# Side-chain swaps in an antibody against Cx9C motif-containing protein 4

The starting design is an antibody Fv, a pair of variable domains, modelled against a largely helical surface of mitochondrial Cx9C motif-containing protein 4 from Torulaspora.

Target: MSDPCKPEACAIQNCLISSDYKESKCQDLVDQLYRCCDKFYKEDGKENKSPCCPKPDLLALKMKQRGL

Starting design: VH: EVKLVESEGGLVQPGSSMKFSCTASGFTISNYWMAWVRQVPGKGLEWVANINKDGSKKDYLDSLKSRFIISRDNAKNILYLQMSSLKSEDTATYYCARLGVKVGMDYWGQGTTLTVSS VL: DIVMTQSQKFMSTSVGDRVSVTCKASQNIYIMLAWYQQKPGQSPKALIYSASDRFSGVPDRFTGSGSGTDFTLTINNVQSEDLAYFCQQLYPKVQTFGGGTKLEIK

Co-folded model of the target and the binder:
């Protein structure tokens, strides 16, 4: 099983740790994760799973809230 | 082999004090945050305190911070928990744990039981 | 103040089944979540970190997933032991645990 979008999720975690949890410094990386997860679900179907992605309904809500 | 061994527990009266030690082997505690977690029999896990590598930062469960002190002796590779003004609700098994920022508590001691009873 | 909720306190299952244990955070914790297994009378054992990464020696029948607030530990081929599973948030550095989920094997 592949781990799609794991590099994007790890980048967020590393950014938070290195910035002493200053979320404002890591928001571009959050957007990148959501875009990666959206692509993964749309291209490979809704039965695909990634351990690093929100479930499709939550992802859609979060992307809409952020204008993505 | 990474190993954490808590000191012997005991039965004490309310209002008493007690100090647990946790001796680490197979790694150098000065390279890690360390933590104490407790568990009432049949219940879930409750974080008690953590302490950074040099002991300059300590965090506690709010309800315990006036009575519990976490400390460390890096030269001896030992973590401590000093508990005072003990109450019956402090009765639990206490675990020493190694804490990684990314990984959480990757190694746990065997646990030591404190019973606070009249 | 991040509250970790495991709404399933007990779950009945059978050997060989697939079971999903859920954990919900009261606010976004990204992938900063760990899972632990505890056997009766033993200390907890680390299973999963960063939501989906297995610790060395953990079998691949344990799979972690989720990001943000909703997380799942999936256990394939459930074994014959009564076990408890706990989630823990790692964001911020202050530690909080879910209440735990106990499997009851029929």
């Amino acid at each position: 099983m592949s781990d799609p979008c794991k590099p994007e999720a790890c980048a967020i975690q590393n950014c938070l740790i290195s910035s002493d949890y200053k979320e404002s410094k890591c928001q571009d990386l959050v957007d990148q994760l959501y875009r990666c997860c959206d692509k993964f679900y749309k291209e490979d179907g809704k039965e695909n799973k990634s351990p690093c992605c929100p479930k499709p309904d939550l992802l859609a809500l979060k992307m809409k809230q952020r204008g993505l | 082999e990474v190993k954490l061994v808590e000191s012997e527990g005991g039965l004490v009266q309310p209002g008493s004090s007690m100090k647990f030690s946790c001796t680490a082997s197979g790694f150098t505690i000065s390279n890690y945050w360390m933590a104490w977690v407790r568990q009432v029999p049949g219940k879930g896990l409750e974080w008690v305190a953590n302490i950074n590598k040099d002991g300059s930062k300590k965090d506690y469960l709010d309800s315990l911070k006036s009575r519990f002190i976490i400390s460390r002796d890096n030269a001896k590779n030992i973590l401590y928990l000093q508990m005072s003004s003990l109450k019956s609700e402090d009765t639990a098994t206490y675990y020493c744990a190694r804490l990684g920022v990314k990984v959480g508590m990757d190694y746990w001691g065997q646990g030591t039981t404190l019973t606070v009873s009249s | 103040d991040i509250v970790m909720t495991q709404s399933q306190k007990f779950m009945s299952t059978s050997v060989g089944d697939r079971v999903s244990v859920t954990c919900k955070a009261s606010q976004n914790i990204y992938i900063m979540l760990a899972w632990y297994q505890q056997k009766p009378g033993q200390s907890p054992k680390a299973l999963i970190y960063s939501a989906s990464d297995r610790f060395s020696g953990v079998p691949d029948r344990f799979t972690g997933s989720g990001s943000g607030t909703d997380f799942t530990l999936t256990i394939n081929n459930v074994q014959s032991e009564d076990l408890a599973y706990f989630c823990q948030q790692l964001y911020p550095k202050v530690q909080t645990f879910g209440g735990g989920t106990k499997l009851e094997i029929k």

All structures and binding outcomes here are predicted rather than measured. Numbering runs sequentially along each chain, without a standard antibody scheme.

The light chain makes most of the contacts. Its Y30 and Y91 lie against target L16 and hydrogen-bond to target E23, its D53 forms a salt bridge with target K6, and its framework meets the loop around target P51. Heavy-chain V101 and K102 rest on target I17 and Q13, respectively. Each candidate is compared with its parent, the best design so far.

## Heavy-chain K102N and light-chain K93I

Both swaps remove lysines: heavy-chain K102 touches target Q13, and light-chain K93 touches target Y21. Due to these swaps, the predicted interaction is severely undermined, and the parent stays. No reliable pose emerges, so the contacts cannot tell us why.

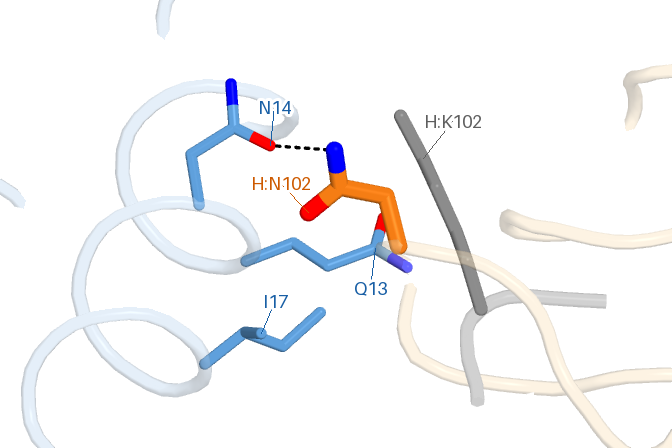
Heavy-chain K102N near target Q13, N14 and I17, with the old side chain gray, the new one orange and target residues blue. Here and below, any dashes link polar atoms that lie close in one sampled model; a bond that most other predictions lack is treated as absent in the text.

## Light-chain M32S and Y91W

Light-chain M32 rests on target Q13 and Y21, while Y91 meets target L16, Y21 and E23. The change seems to hurt predicted binding and is dropped. The pose is uncertain, though shrinking one side chain while enlarging another may spoil their shared fit.

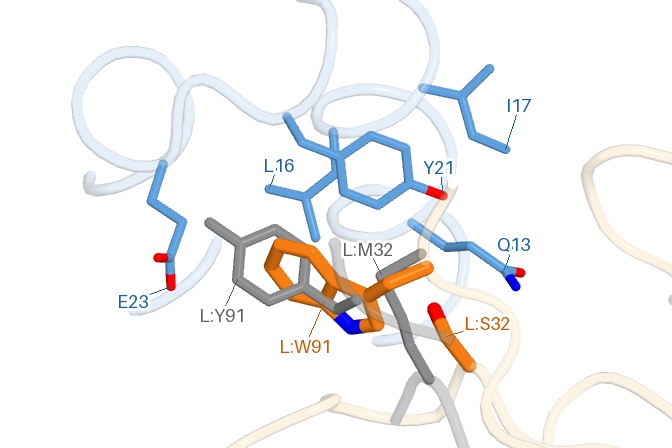
Light-chain Y91W and M32S near target Q13, L16, Y21 and E23.

## Light-chain Y30F and P92K

Light-chain Y30 touches target I12, L16 and V30 and hydrogen-bonds to target E23; P92 has no lasting contact. With these swaps, the binder is predicted to bind more readily and becomes the parent.

The pose shifts. Light-chain F30 lies against target V30, L33 and Y34, and K92 forms a salt bridge with target E23. Heavy-chain W33 and N52 reach target D20, while heavy-chain V101 and K102 lose their contacts. Plausibly, the ring without its hydroxyl suits the hydrophobic patch while lysine serves the acid, but neither swap is tested alone.

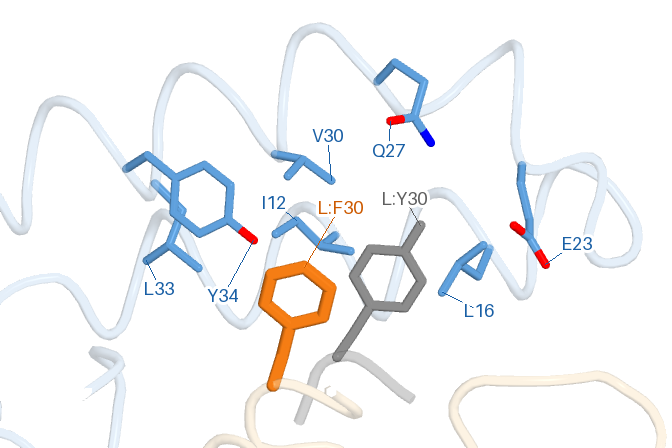
Light-chain Y30F near target I12, E23, V30, L33 and Y34.

## Light-chain I31T and S50G

Light-chain I31 sits against target A9 and C52, and S50 hydrogen-bonds to target Q13. The pair is expected to weaken binding, so the parent stays.

Light-chain T31 keeps target C52 and adds a backbone hydrogen bond with target Q13, which G50 only grazes. Contact with target A9 disappears, suggesting that the smaller residues leave this surface less well covered.

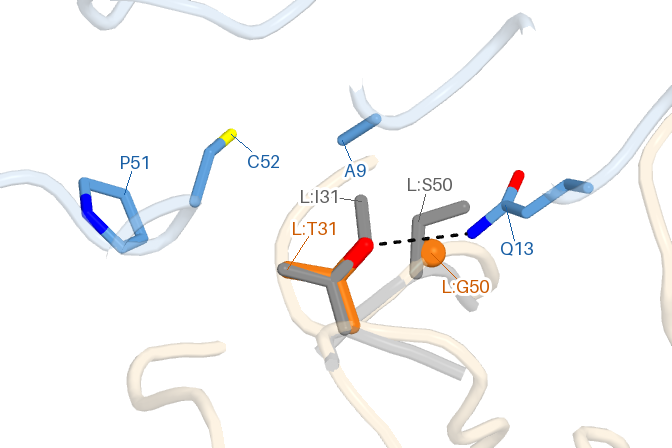
Light-chain I31T and S50G near target A9, Q13, P51 and C52.

## Heavy-chain V101L and light-chain K93R

Heavy-chain V101 has no consistent contact in this parent, and light-chain K93 leans on target Y21. The computed binding verdict is improved, and both swaps carry forward.

Heavy-chain L101 also lacks a steady partner, and light-chain R93 stays on target Y21. The gain may be indirect, since heavy-chain W33 adds a hydrogen bond to target D20.

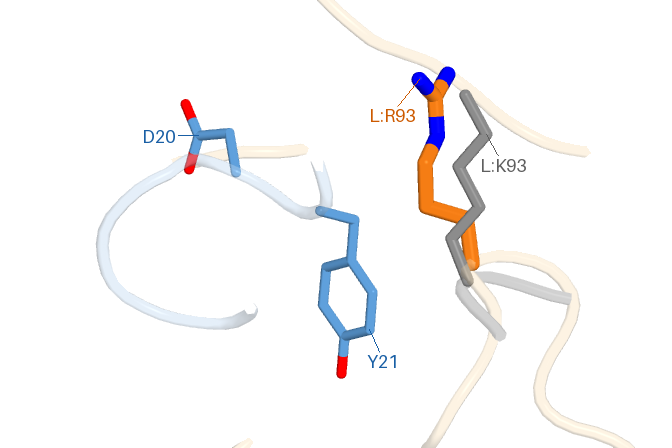
Light-chain K93R near target D20 and Y21.

## Light-chain S52A and D53L

Light-chain S52 brushes target K6, and D53 forms a salt bridge with it. Following these swaps, modelled binding is reduced, and the parent stands.

Light-chain A52 has no stable contact, and L53 scarcely reaches target K6. Leucine cannot balance lysine's charge, making the lost salt bridge a likely cause.

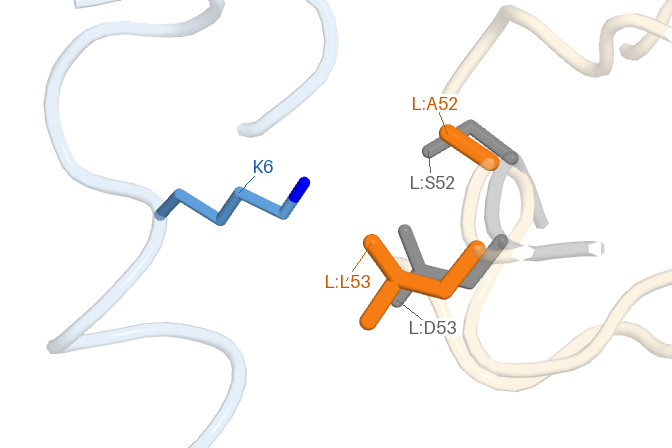
Light-chain D53L and S52A beside target K6.

## Light-chain S50K and R93Q

Light-chain S50 hydrogen-bonds to target Q13, and R93 lies on target Y21. With these swaps, the predicted interaction is essentially undisturbed, and the parent is kept.

Light-chain K50 rests against target C10 and Q13, while Q93 retains target Y21. Heavy-chain N52 also settles against target D20. New packing may offset the lost hydrogen bond.

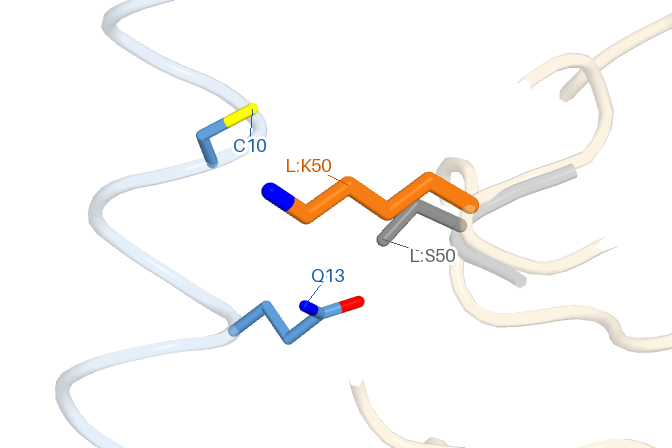
Light-chain S50K near target C10 and Q13.

## Heavy-chain G100N and light-chain Q95H

Heavy-chain G100 has no regular partner, while light-chain Q95 hydrogen-bonds to target Y21. The change seems to help predicted binding, and this candidate becomes the parent.

Heavy-chain N100 makes no steady contact either, and light-chain H95 only skims target Y21. Elsewhere, heavy-chain W33 leaves target D20 and Y21, but heavy-chain K57 gains a salt bridge with target D20. Heavy-chain L101 reaches target I17, and K102 makes a backbone hydrogen bond with target Q13. The swaps probably act by repositioning loops, a reason always to look beyond the changed residues.

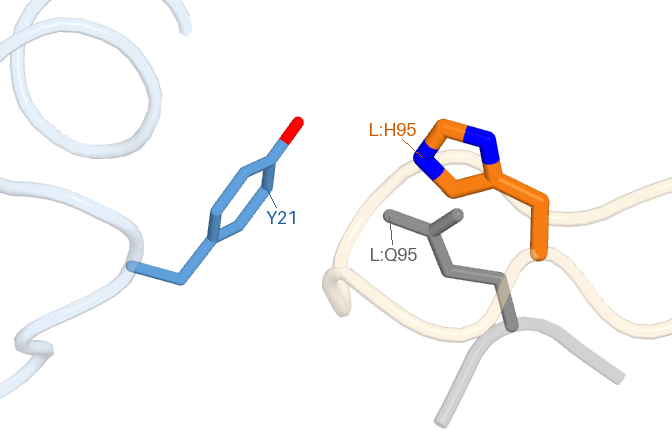
Light-chain Q95H beside target Y21.

## Heavy-chain L101Y and light-chain F30G

Heavy-chain L101 touches target I17, and light-chain F30 covers target I12, V30 and L33. Carrying these swaps, the binder is predicted to bind far less readily, so neither is kept.

No dependable pose results. Glycine has no side chain to cover the hydrophobic patch, a plausible cost, although the bulkier tyrosine could contribute.

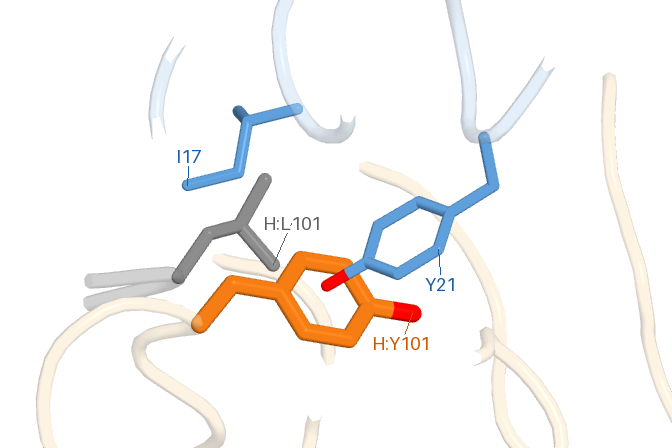
Heavy-chain L101Y near target I17 and Y21.

## Light-chain M32N and D53E

Light-chain M32 now spans target I12, Q13 and L16. Light-chain D53 pairs with target K6, close to the like charge of target D3. The swaps are expected to weaken binding greatly and are discarded.

Light-chain E53 keeps both charge interactions. Light-chain N32 hydrogen-bonds to target Q13 but loses target I12 and L16, so reduced hydrophobic packing is the likelier explanation.

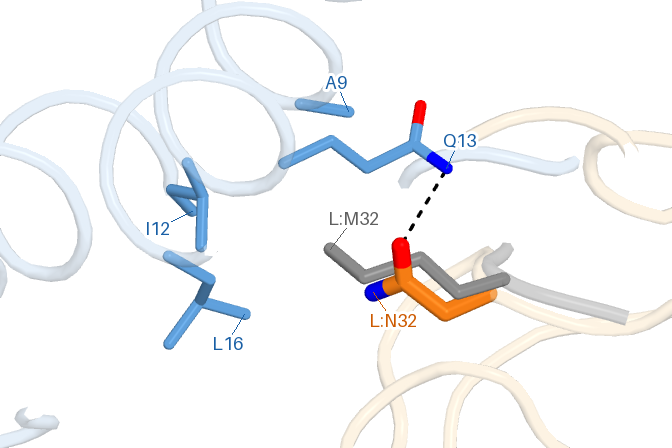
Light-chain M32N near target A9, I12, Q13 and L16.

## Heavy-chain L101S and K102R

Heavy-chain L101 rests on target I17; K102 hydrogen-bonds to target N14 and, through the backbone, to target Q13. The computed binding verdict is much worse, and the parent remains.

Heavy-chain S101 still touches target I17 and makes a backbone hydrogen bond with target Q13, but R102 only grazes the helix. Arginine preserves the charge, yet apparently not the geometry of lysine's hydrogen bonds.

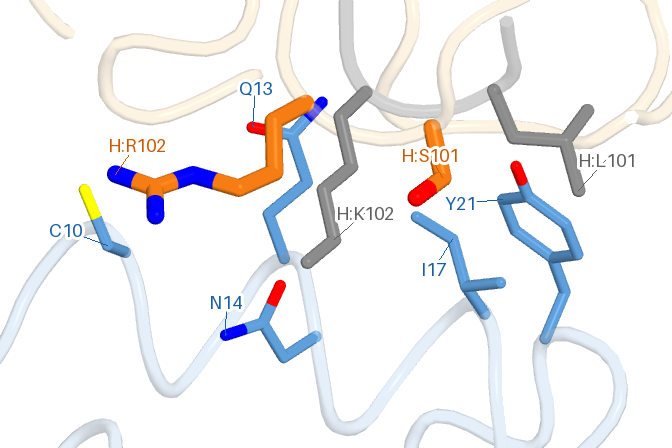
Heavy-chain K102R and L101S near target C10, Q13, N14 and I17.

## Heavy-chain K102T and light-chain M32N

Heavy-chain K102 bonds with target Q13 and N14, and light-chain M32 covers target I12, Q13 and L16. Following these swaps, predicted binding is sharply reduced, and the parent holds.

Both new residues hydrogen-bond with target Q13, but their contacts with target N14, I12 and L16 are gone. Light-chain M32N has now accompanied two large losses, suggesting that a short polar amide replaces methionine poorly.

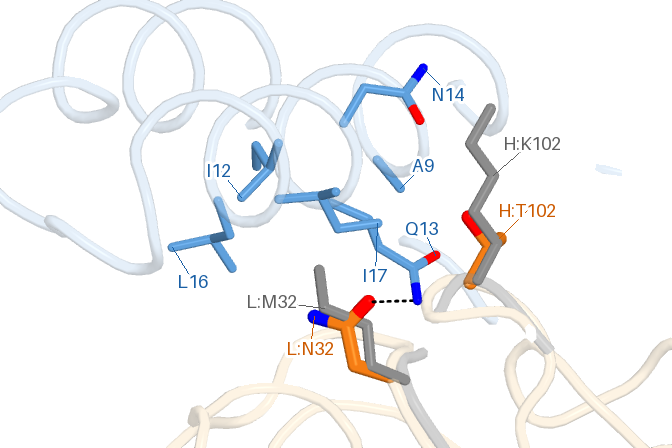
Light-chain M32N and heavy-chain K102T near target I12, Q13, N14 and L16.

## Light-chain Y91R and R93H

Light-chain Y91 lies against target L16 and hydrogen-bonds to target E23. In this parent, light-chain R93 touches target Y21 and holds target D20 by a salt bridge and a hydrogen bond to its backbone. Due to the swaps, the modelled interaction is undermined, and both are dropped.

Light-chain R91 forms a salt bridge with target E23 but leaves target L16. Light-chain H93 hydrogen-bonds to target D20 without a salt bridge. Either loss could outweigh the new charge pair.

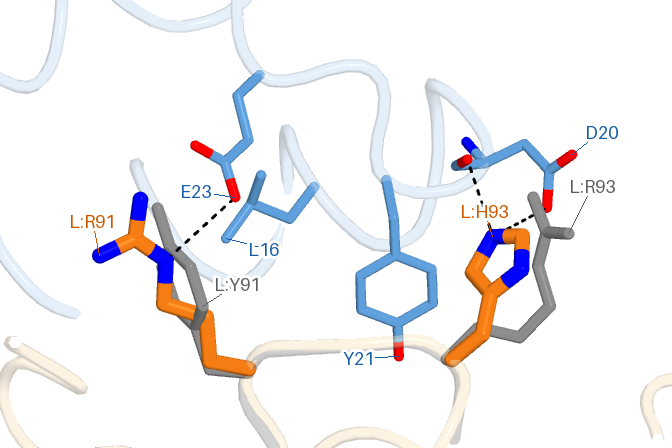
Light-chain Y91R and R93H near target L16, D20, Y21 and E23.

## Light-chain L90F and Y91W

Light-chain L90 brushes target Y21, while Y91 engages target L16 and E23. The change seems to hurt predicted binding badly, leaving the parent in place.

Light-chain F90 remains peripheral, and W91 keeps tyrosine's contacts while adding target I12. Other contacts appear too, although light-chain M32 loses target L16 and light-chain S67 loses its packing against target P51. Crowding is possible, but the contacts do not explain so large a drop.

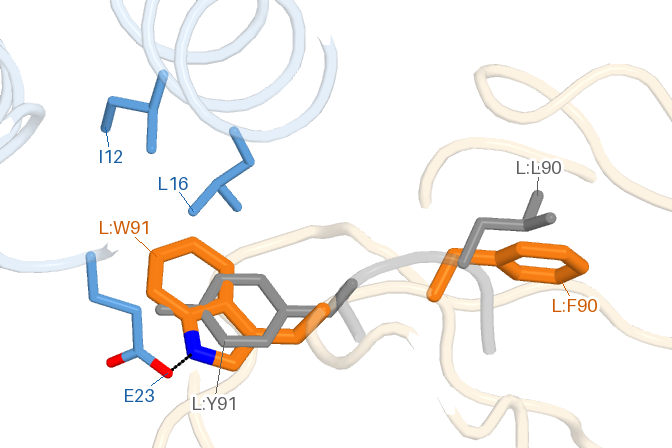
Light-chain Y91W and L90F near target I12, L16 and E23.

## Light-chain Y91I and R93L

Light-chain Y91 and R93 supply polar bonds to target E23 and D20, respectively. With these swaps, the binder is expected to bind far less readily, and the parent stays.

The pose is unresolved. Neither new side chain can hydrogen-bond, which may leave both target acids short of partners.

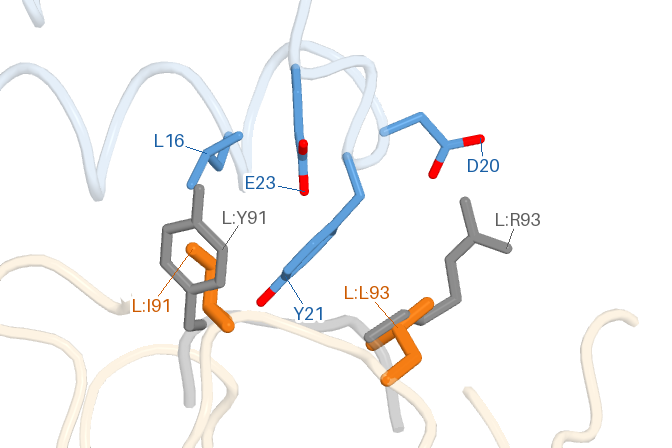
Light-chain Y91I and R93L near target L16, D20, Y21 and E23.

## Heavy-chain L101I and light-chain Y91L

Heavy-chain L101 contacts target I17, and light-chain Y91 contacts target L16 and E23. The pair is expected to weaken binding substantially and is set aside.

Heavy-chain I101 retains target I17. Light-chain L91 keeps target L16 but loses target E23, and light-chain M32 slips off target L16. Losing tyrosine's ring and hydroxyl is the likelier cost.

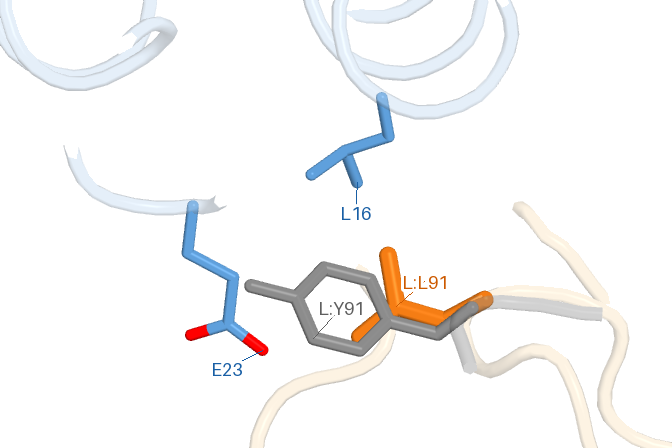
Light-chain Y91L near target L16 and E23.

## Heavy-chain L101S and light-chain H95W

Heavy-chain L101 sits on target I17, and light-chain H95 hardly reaches target Y21. The computed binding verdict is worse, so the parent is retained.

Heavy-chain S101 merely brushes target N14. Light-chain W95 lies against target Y21 and hydrogen-bonds to it, and heavy-chain W33 returns to target D20 and Y21. However, heavy-chain K57 loses its salt bridge and K102 both hydrogen bonds, apparently an unfavorable trade.

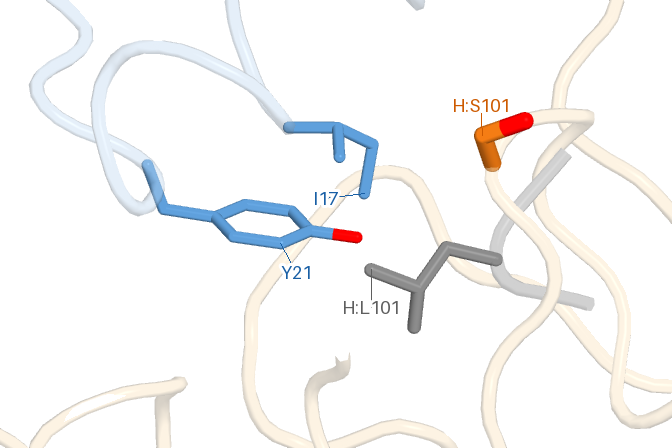
Heavy-chain L101S near target I17 and Y21.

## The final design and what the target favors

The best design carries heavy-chain G100N and V101L with light-chain Y30F, P92K, K93R and Q95H. Its predicted binding is far better than the starting design's, with moderate confidence in the modelled interface.

Final design: VH: EVKLVESEGGLVQPGSSMKFSCTASGFTISNYWMAWVRQVPGKGLEWVANINKDGSKKDYLDSLKSRFIISRDNAKNILYLQMSSLKSEDTATYYCARLNLKVGMDYWGQGTTLTVSS VL: DIVMTQSQKFMSTSVGDRVSVTCKASQNIFIMLAWYQQKPGQSPKALIYSASDRFSGVPDRFTGSGSGTDFTLTINNVQSEDLAYFCQQLYKRVHTFGGGTKLEIK

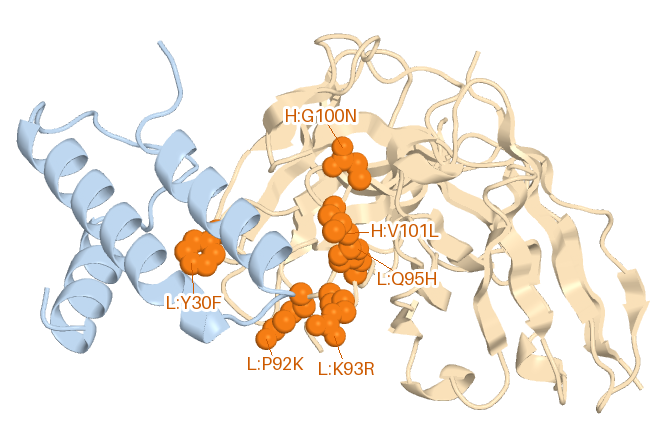
The final complex, with the target pale blue, the binder pale orange and side chains that differ from the start as orange spheres.

Because swaps come in pairs, preferences at single positions are inferences. The predictions favor hydrophobic cover: light-chain F30 on target I12, V30 and L33, light-chain I31 on target A9 and C52, light-chain M32 on target I12 and L16, and heavy-chain L101 on target I17. Tyrosine is favored at light-chain 91, where it both covers target L16 and hydrogen-bonds to target E23.

Around that core, they favor complementary charges: light-chain K92 for target E23, light-chain R93 and heavy-chain K57 for target D20, and light-chain D53 for target K6. Heavy-chain K102 adds hydrogen bonds to target Q13 and N14.

The predictions argue against shrinking light-chain 30 or 32, putting aliphatic side chains at light-chain 53 or 93, and replacing light-chain Y91 or heavy-chain K102, even with chemically similar residues.